# A nanobody against a bacterial helix-turn-helix protein

Target sequence: MTIPAHRIAFGERLRTLRRELGWSSQEAFAHHVGLDRTYISGLERGSRNPTLDVIVKLAHGLDVKPAELLSTIY

Starting nanobody, numbered sequentially along the chain: QVQLVESGGGLVQVGGSLRLSCVVSGSVSNVKSMGWYRQAPGKRREMVADIYSDGKIYYAGSVKGRFTISRDNAKKTSYLQMNNVKPEDTGVYYCRLTAKSRYWGQGTQVTVSS

Predicted structure:
């Protein structure tokens, strides 16, 4: 297995929160947080390992605590 | 200091229209975007529409085709035209300005009645 379960869980959680909070497209959200759309896509698929700074940036863009993005990781 | 003042909220019938305005007072440089968010009771504040200085415009899927965001840079004003409103559009609508910092308005209530 090449993609760790925690990266899959993070990516699915990010996608869920993004859509629930009105960011219906990856492009809109990427533009909002100042990241590339392909990077957001990679995060959501679990193919990217975000740094702590990126996690904070994503949470700030969603107006949630970083803990909410990590809440499905055990 | 920067202040955002929303206006135009109120009661509107299902299928009706309402226009919200957000006026920015004070000095702010390098504005990246202005946007509209909403919060219904018991729910999180969600993005509705966002308009960027580069001309790009984004909408939440739930409002696309019904709402239109625009801005008048000379008047430092953002508008949200709400058409064909539905009960689920009820909530407090907040204006947001993003530059070096993020600024929020006080919110204006929109209530959609049948």

Every structure and binding outcome here is a computational prediction rather than a measurement.

## CDR2 and the target's His31

If the binder is edited by Tyr52Val + Asp54Pro, it is predicted to bind far less strongly. In the parent sequence, the best design so far, both CDR2 residues meet target His31: Tyr52 rests against it and Asp54 hydrogen-bonds to it. The variant has no reliable modelled pose. Valine offers less surface, and proline removes the carboxylate while constraining the loop, so either could be responsible.

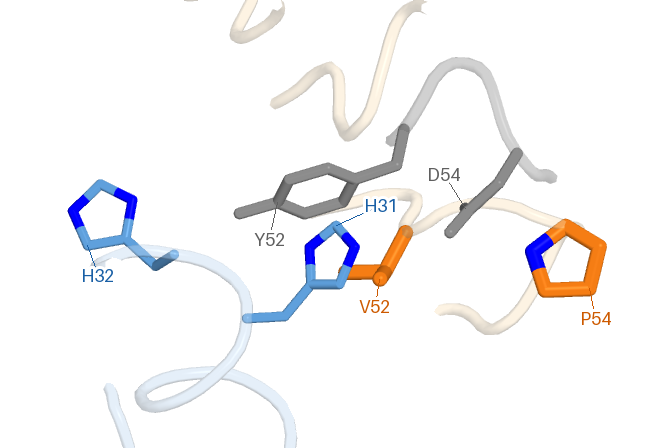
Tyr52Val + Asp54Pro beside target His31 and His32, with old side chains gray, new ones orange and target residues blue. Here and below, any dashes link polar atoms that lie close in one sampled model; the text goes by what most predictions agree on, which may be fewer bonds.

Predicted affinity for Asp50Glu + Tyr52Asp: a decline from the parent sequence. The longer Glu50 leans on target Trp23, which Asp50 only grazes, and Asp52 still touches target His31. However, the binder's Asp54 and Lys56 both lose hold of that histidine. Crowding carboxylates into CDR2 may unsettle the loop.

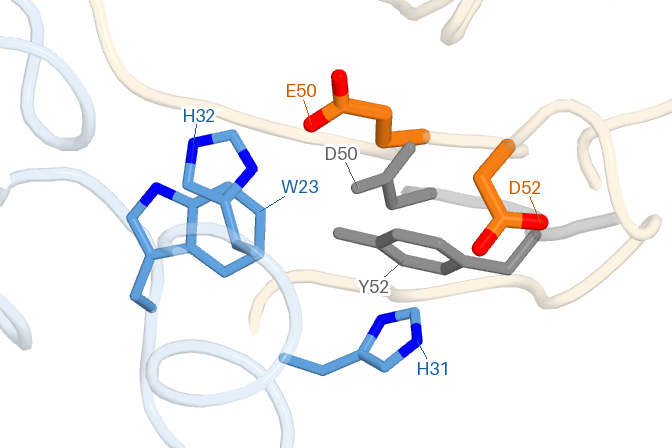
Asp50Glu + Tyr52Asp with target Trp23, His31 and His32.

## CDR3 at the target's Asp63, alongside CDR2

Once Arg96Lys + Arg102Lys is introduced, the nanobody is predicted to become a tighter binder. Both CDR3 lysines keep the salt bridges to target Asp63, and Lys102 keeps the hydrogen bond to the backbone of target His60. Some packing disappears, including that of binder Tyr58 against target Glu27, so the contacts do not explain the gain. Lysine's compact charged tip may simply fit better. This variant becomes the parent sequence.

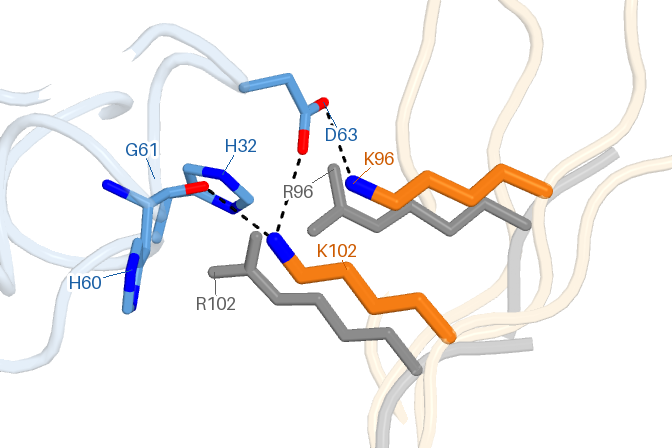
Arg96Lys + Arg102Lys with target His32, His60, Gly61 and Asp63.

The Asp54Glu + Lys102Tyr variant is expected to bind worse. Glu54 preserves the hydrogen bond to target His31, but uncharged Tyr102 finds no lasting partner, and Lys96 also lets go of target Asp63. Binder Tyr52 loses a hydrogen bond that it makes to target His32 in the parent sequence. A new salt bridge from binder Lys56 to target Glu27 apparently cannot compensate.

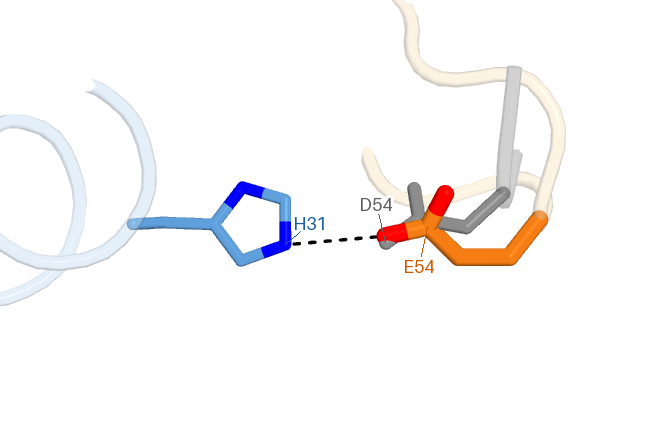
Asp54Glu beside target His31.

Honestly, the Tyr52Ser + Thr98Glu mutant looks like an improvement in predicted binding. Ser52 trades the ring's contacts with target His31 and His32 for a hydrogen bond to His31, while binder Asp50 settles against target Trp23. In CDR3, Glu98 brushes target His32 and His60, where threonine has no stable contact. Neither swap can be credited alone, and both carry forward.

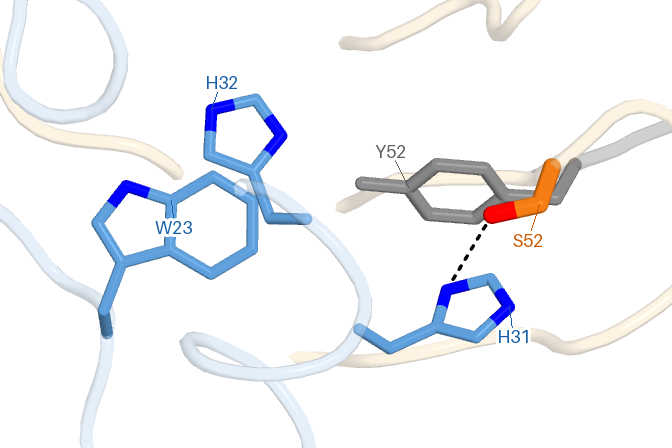
Tyr52Ser with target Trp23, His31 and His32.

If the binder is edited by Asp54Ser + Glu98Gln, it is predicted to bind much less strongly. Neither new residue keeps a steady contact. The hydrogen bond from position 54 to target His31 is gone, and binder Lys56 leaves that histidine and pairs with target Glu27. Both swaps remove negative charge near histidines, which may matter if those rings are partly protonated.

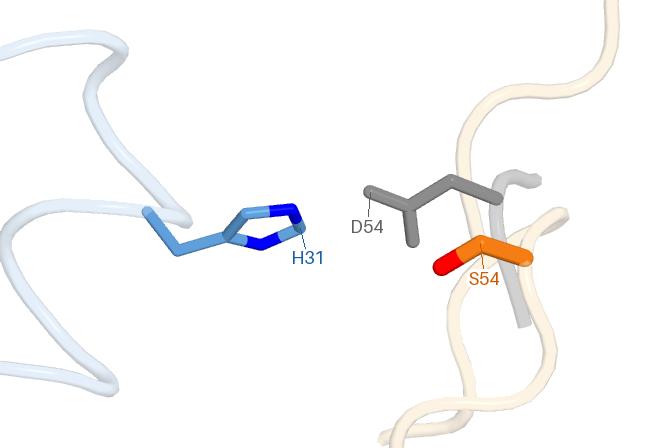
Asp54Ser beside target His31.

Predicted affinity for Lys96Arg + Lys102Arg: a decline from the parent sequence. Arg102 still engages the target's His60 backbone and Asp63, but Arg96 loses its salt bridge and merely skims target His32. This reversal of the earlier swaps supports a preference for the lysine pair, so the lysines stay.

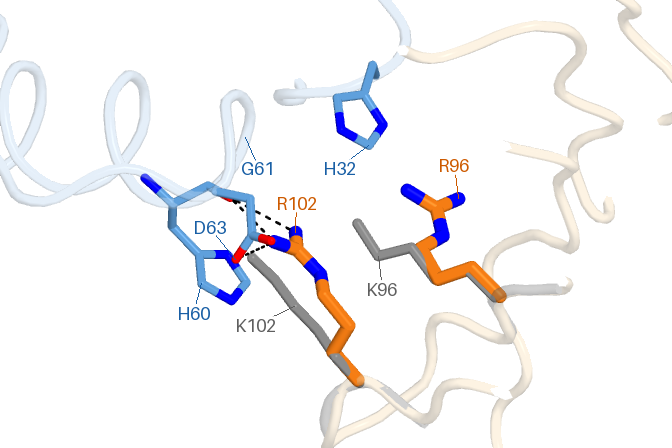
Lys96Arg + Lys102Arg with target His32, His60, Gly61 and Asp63.

## CDR1 and the length of CDR2

Once Lys32Val + Asp54Pro is introduced, the nanobody is predicted to become a far weaker binder. Lys32, in CDR1, has no persistent target contact in the parent sequence, whereas Asp54 hydrogen-bonds to target His31. The variant cannot be placed with confidence. Pro54 has now accompanied this result twice, which makes it the likelier cause without clearing Val32.

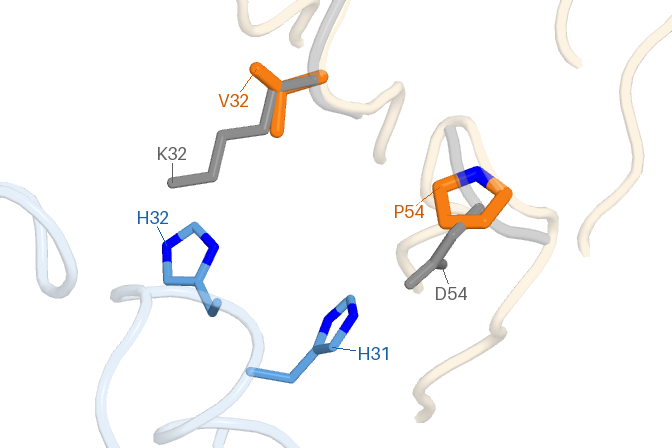
Lys32Val + Asp54Pro, laid onto the parent's pose, with target His31 and His32.

The Asp50Val + Tyr59His variant is predicted to bind about as well as the parent sequence. Val50 lies against target Trp23 as the aspartate does, and His59, like the tyrosine, only grazes target Ser24. Binder Tyr58 gains a hydrogen bond to target His31 without evident benefit. Position 50 seems not to need a charge. Neither swap is kept.

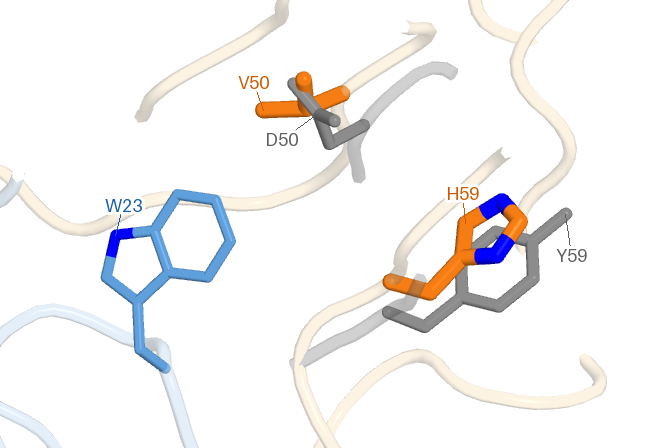
Asp50Val + Tyr59His, with target Trp23 drawn.

Honestly, the Asp50Thr + Ser52Tyr mutant looks like a step forward in modelled affinity. The returning Tyr52 gives up serine's hydrogen bond to target His31, but covers both His31 and His32 and hydrogen-bonds to the latter. Thr50 touches target Trp23 more lightly than aspartate does. Since Ser52 arrived in an improved variant, that earlier gain may have come from Glu98, or the best residue at 52 may depend on its neighbors. This is the new parent sequence.

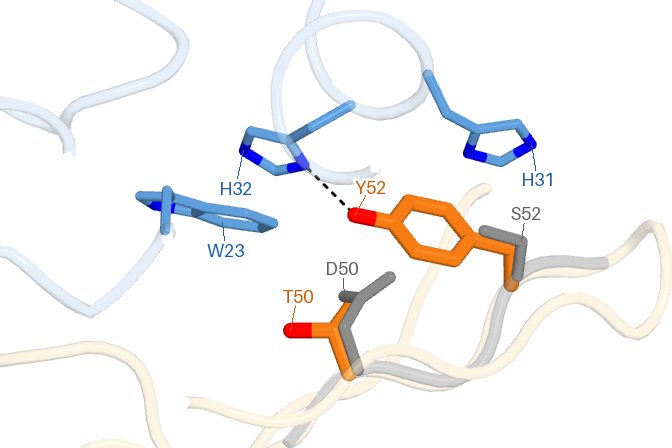
Asp50Thr + Ser52Tyr with target Trp23, His31 and His32.

If the binder is edited by Thr50Lys + Lys56Leu, it is expected to bind far less strongly. In the parent sequence, Thr50 sits at the edge of target Trp23 and Lys56 lies along target His31. No dependable pose emerges for the variant. A long, positive side chain may be hard to accommodate at 50, though the charge lost at 56 could also contribute.

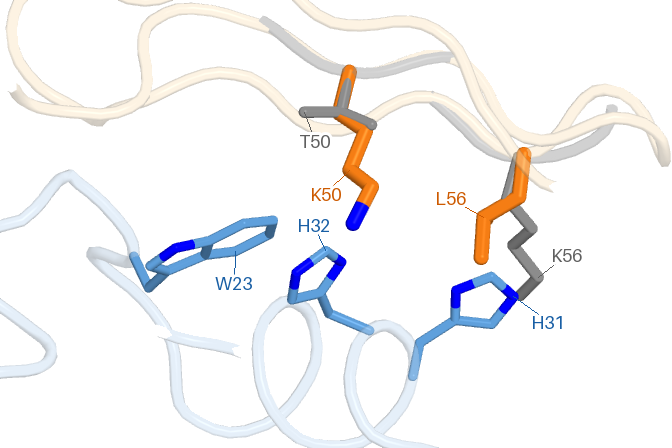
Thr50Lys + Lys56Leu, laid onto the parent's pose, with target Trp23, His31 and His32.

Predicted affinity for Lys56Gln + Tyr58Leu: a steep decline from the parent sequence. Both original residues flank target His31, and Tyr58 also covers Ala28 on the same target helix. Again the modelled placement is uncertain. Leucine may be a poor substitute for a broad, flat ring here, but its effect cannot be separated from that of Gln56.

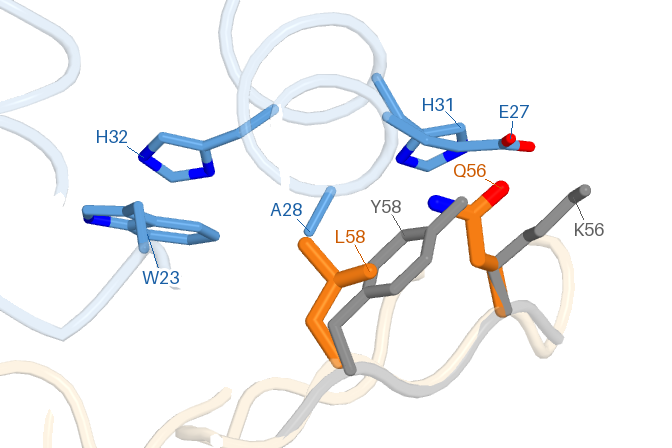
Lys56Gln + Tyr58Leu, laid onto the parent's pose, with target Trp23, Glu27, Ala28, His31 and His32.

## CDR2 and CDR3 around the target's histidines

Once Asp54His + Lys96Val is introduced, the nanobody is predicted to become a much weaker binder. His54 still hydrogen-bonds to target His31, but short, uncharged Val96 cannot pair with target Asp63. Binder Tyr52 also loses target His32, and Lys56 loses His31. A new backbone hydrogen bond from binder Tyr59 to target Ser24 seems a poor exchange.

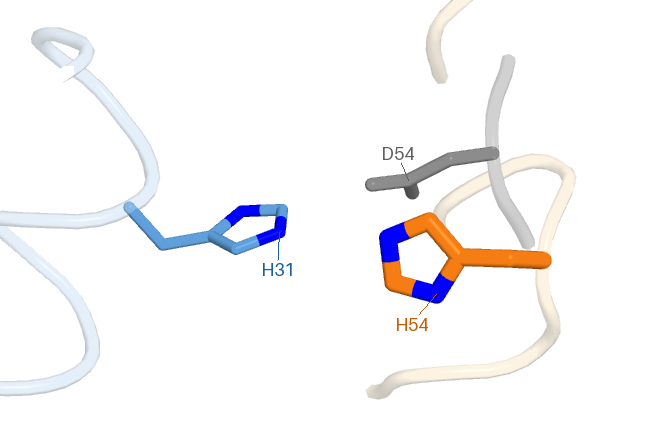
Asp54His beside target His31.

The Lys96Arg + Glu98Thr variant binds worse in the predictions. This time Arg96 keeps the salt bridge to target Asp63, and framework Arg44 gains one with target Glu20. Thr98 loses only a faint touch on target His32, so the contacts explain little. The result fits a preference for Lys96, Glu98 or both.

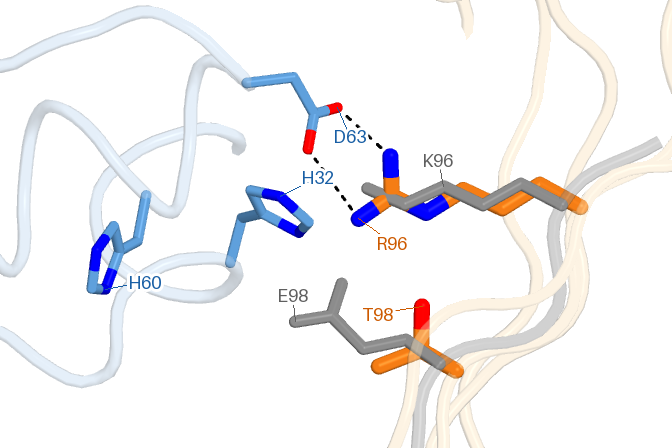
Lys96Arg + Glu98Thr with target His32, His60 and Asp63.

Honestly, the Tyr52Thr + Lys56Leu mutant looks like a step backward in predicted binding. Both new residues touch target His31, but Thr52 does not reach His32. Binder Asp54 loses its hydrogen bond to His31 as Tyr58 gains one. Leu56 is compatible with a defined pose here, which points toward Lys50 as a contributor to the earlier, larger drop.

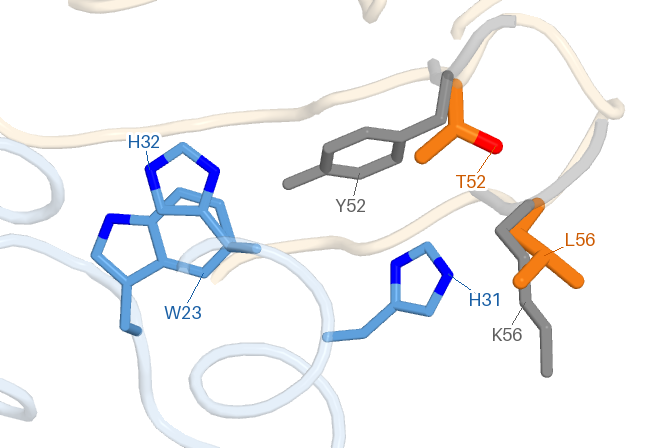
Tyr52Thr + Lys56Leu with target Trp23, His31 and His32.

If the binder is edited by Tyr52Phe + Glu98Ile, it is predicted to bind about as strongly. Phe52 covers target His31 and His32 without the hydrogen bond, and Ile98 brushes His32 as glutamate does. Unless the swaps offset each other, the ring matters more than its hydroxyl, and position 98 does not require an acid. The parent sequence stands.

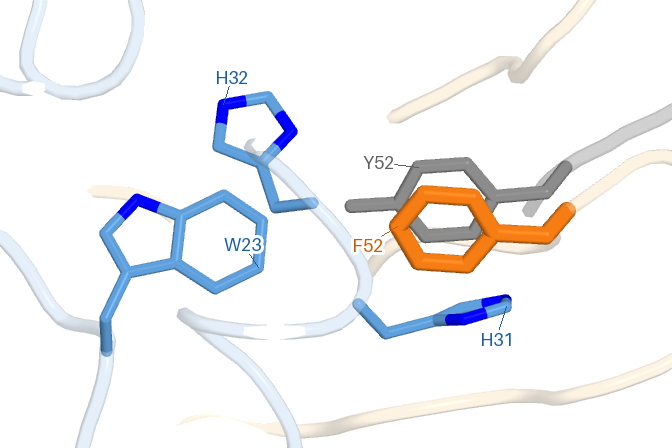
Tyr52Phe with target Trp23, His31 and His32.

## What this target favors

The best design carries Asp50Thr + Arg96Lys + Thr98Glu + Arg102Lys. It has a confidently modelled interface and is predicted to bind far better than the starting nanobody.

Final sequence: QVQLVESGGGLVQVGGSLRLSCVVSGSVSNVKSMGWYRQAPGKRREMVATIYSDGKIYYAGSVKGRFTISRDNAKKTSYLQMNNVKPEDTGVYYCKLEAKSKYWGQGTQVTVSS

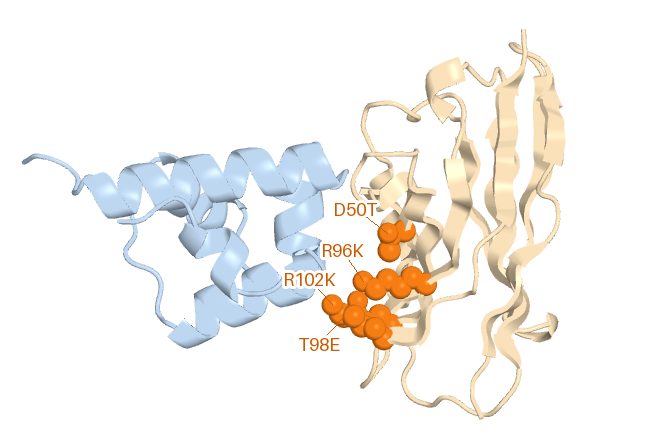
The final complex, with the target pale blue, the binder pale orange and side chains that differ from the start as orange spheres.

The predictions favor surrounding target His31 and His32 with CDR2 side chains: an aromatic ring at 52, Asp54 as a hydrogen-bond partner, and Lys56 and Tyr58 as packing surfaces. Serine at 52 is workable in one setting. In CDR3, they favor lysines at 96 and 102, both pairing with target Asp63, with Lys102 also bonding to the target's His60 backbone. Threonine or valine suits position 50 beside target Trp23, while glutamate or isoleucine appears acceptable at 98.

The framework supplies the rest. Binder Arg44, Glu46, Met47, Ala60 and Gly61 line the target's Leu21 to Ser24 stretch, and Arg44 pairs with target Glu68 despite nearby target Arg13. These positions are never varied, so their preferences are unknown.

The predictions argue against replacing Asp54, especially with proline, against lysine at 50, against giving up Lys56 or Tyr58, and against removing the positive charge at 96 or 102. Because every variant combines two swaps, these single-position lessons remain inferences.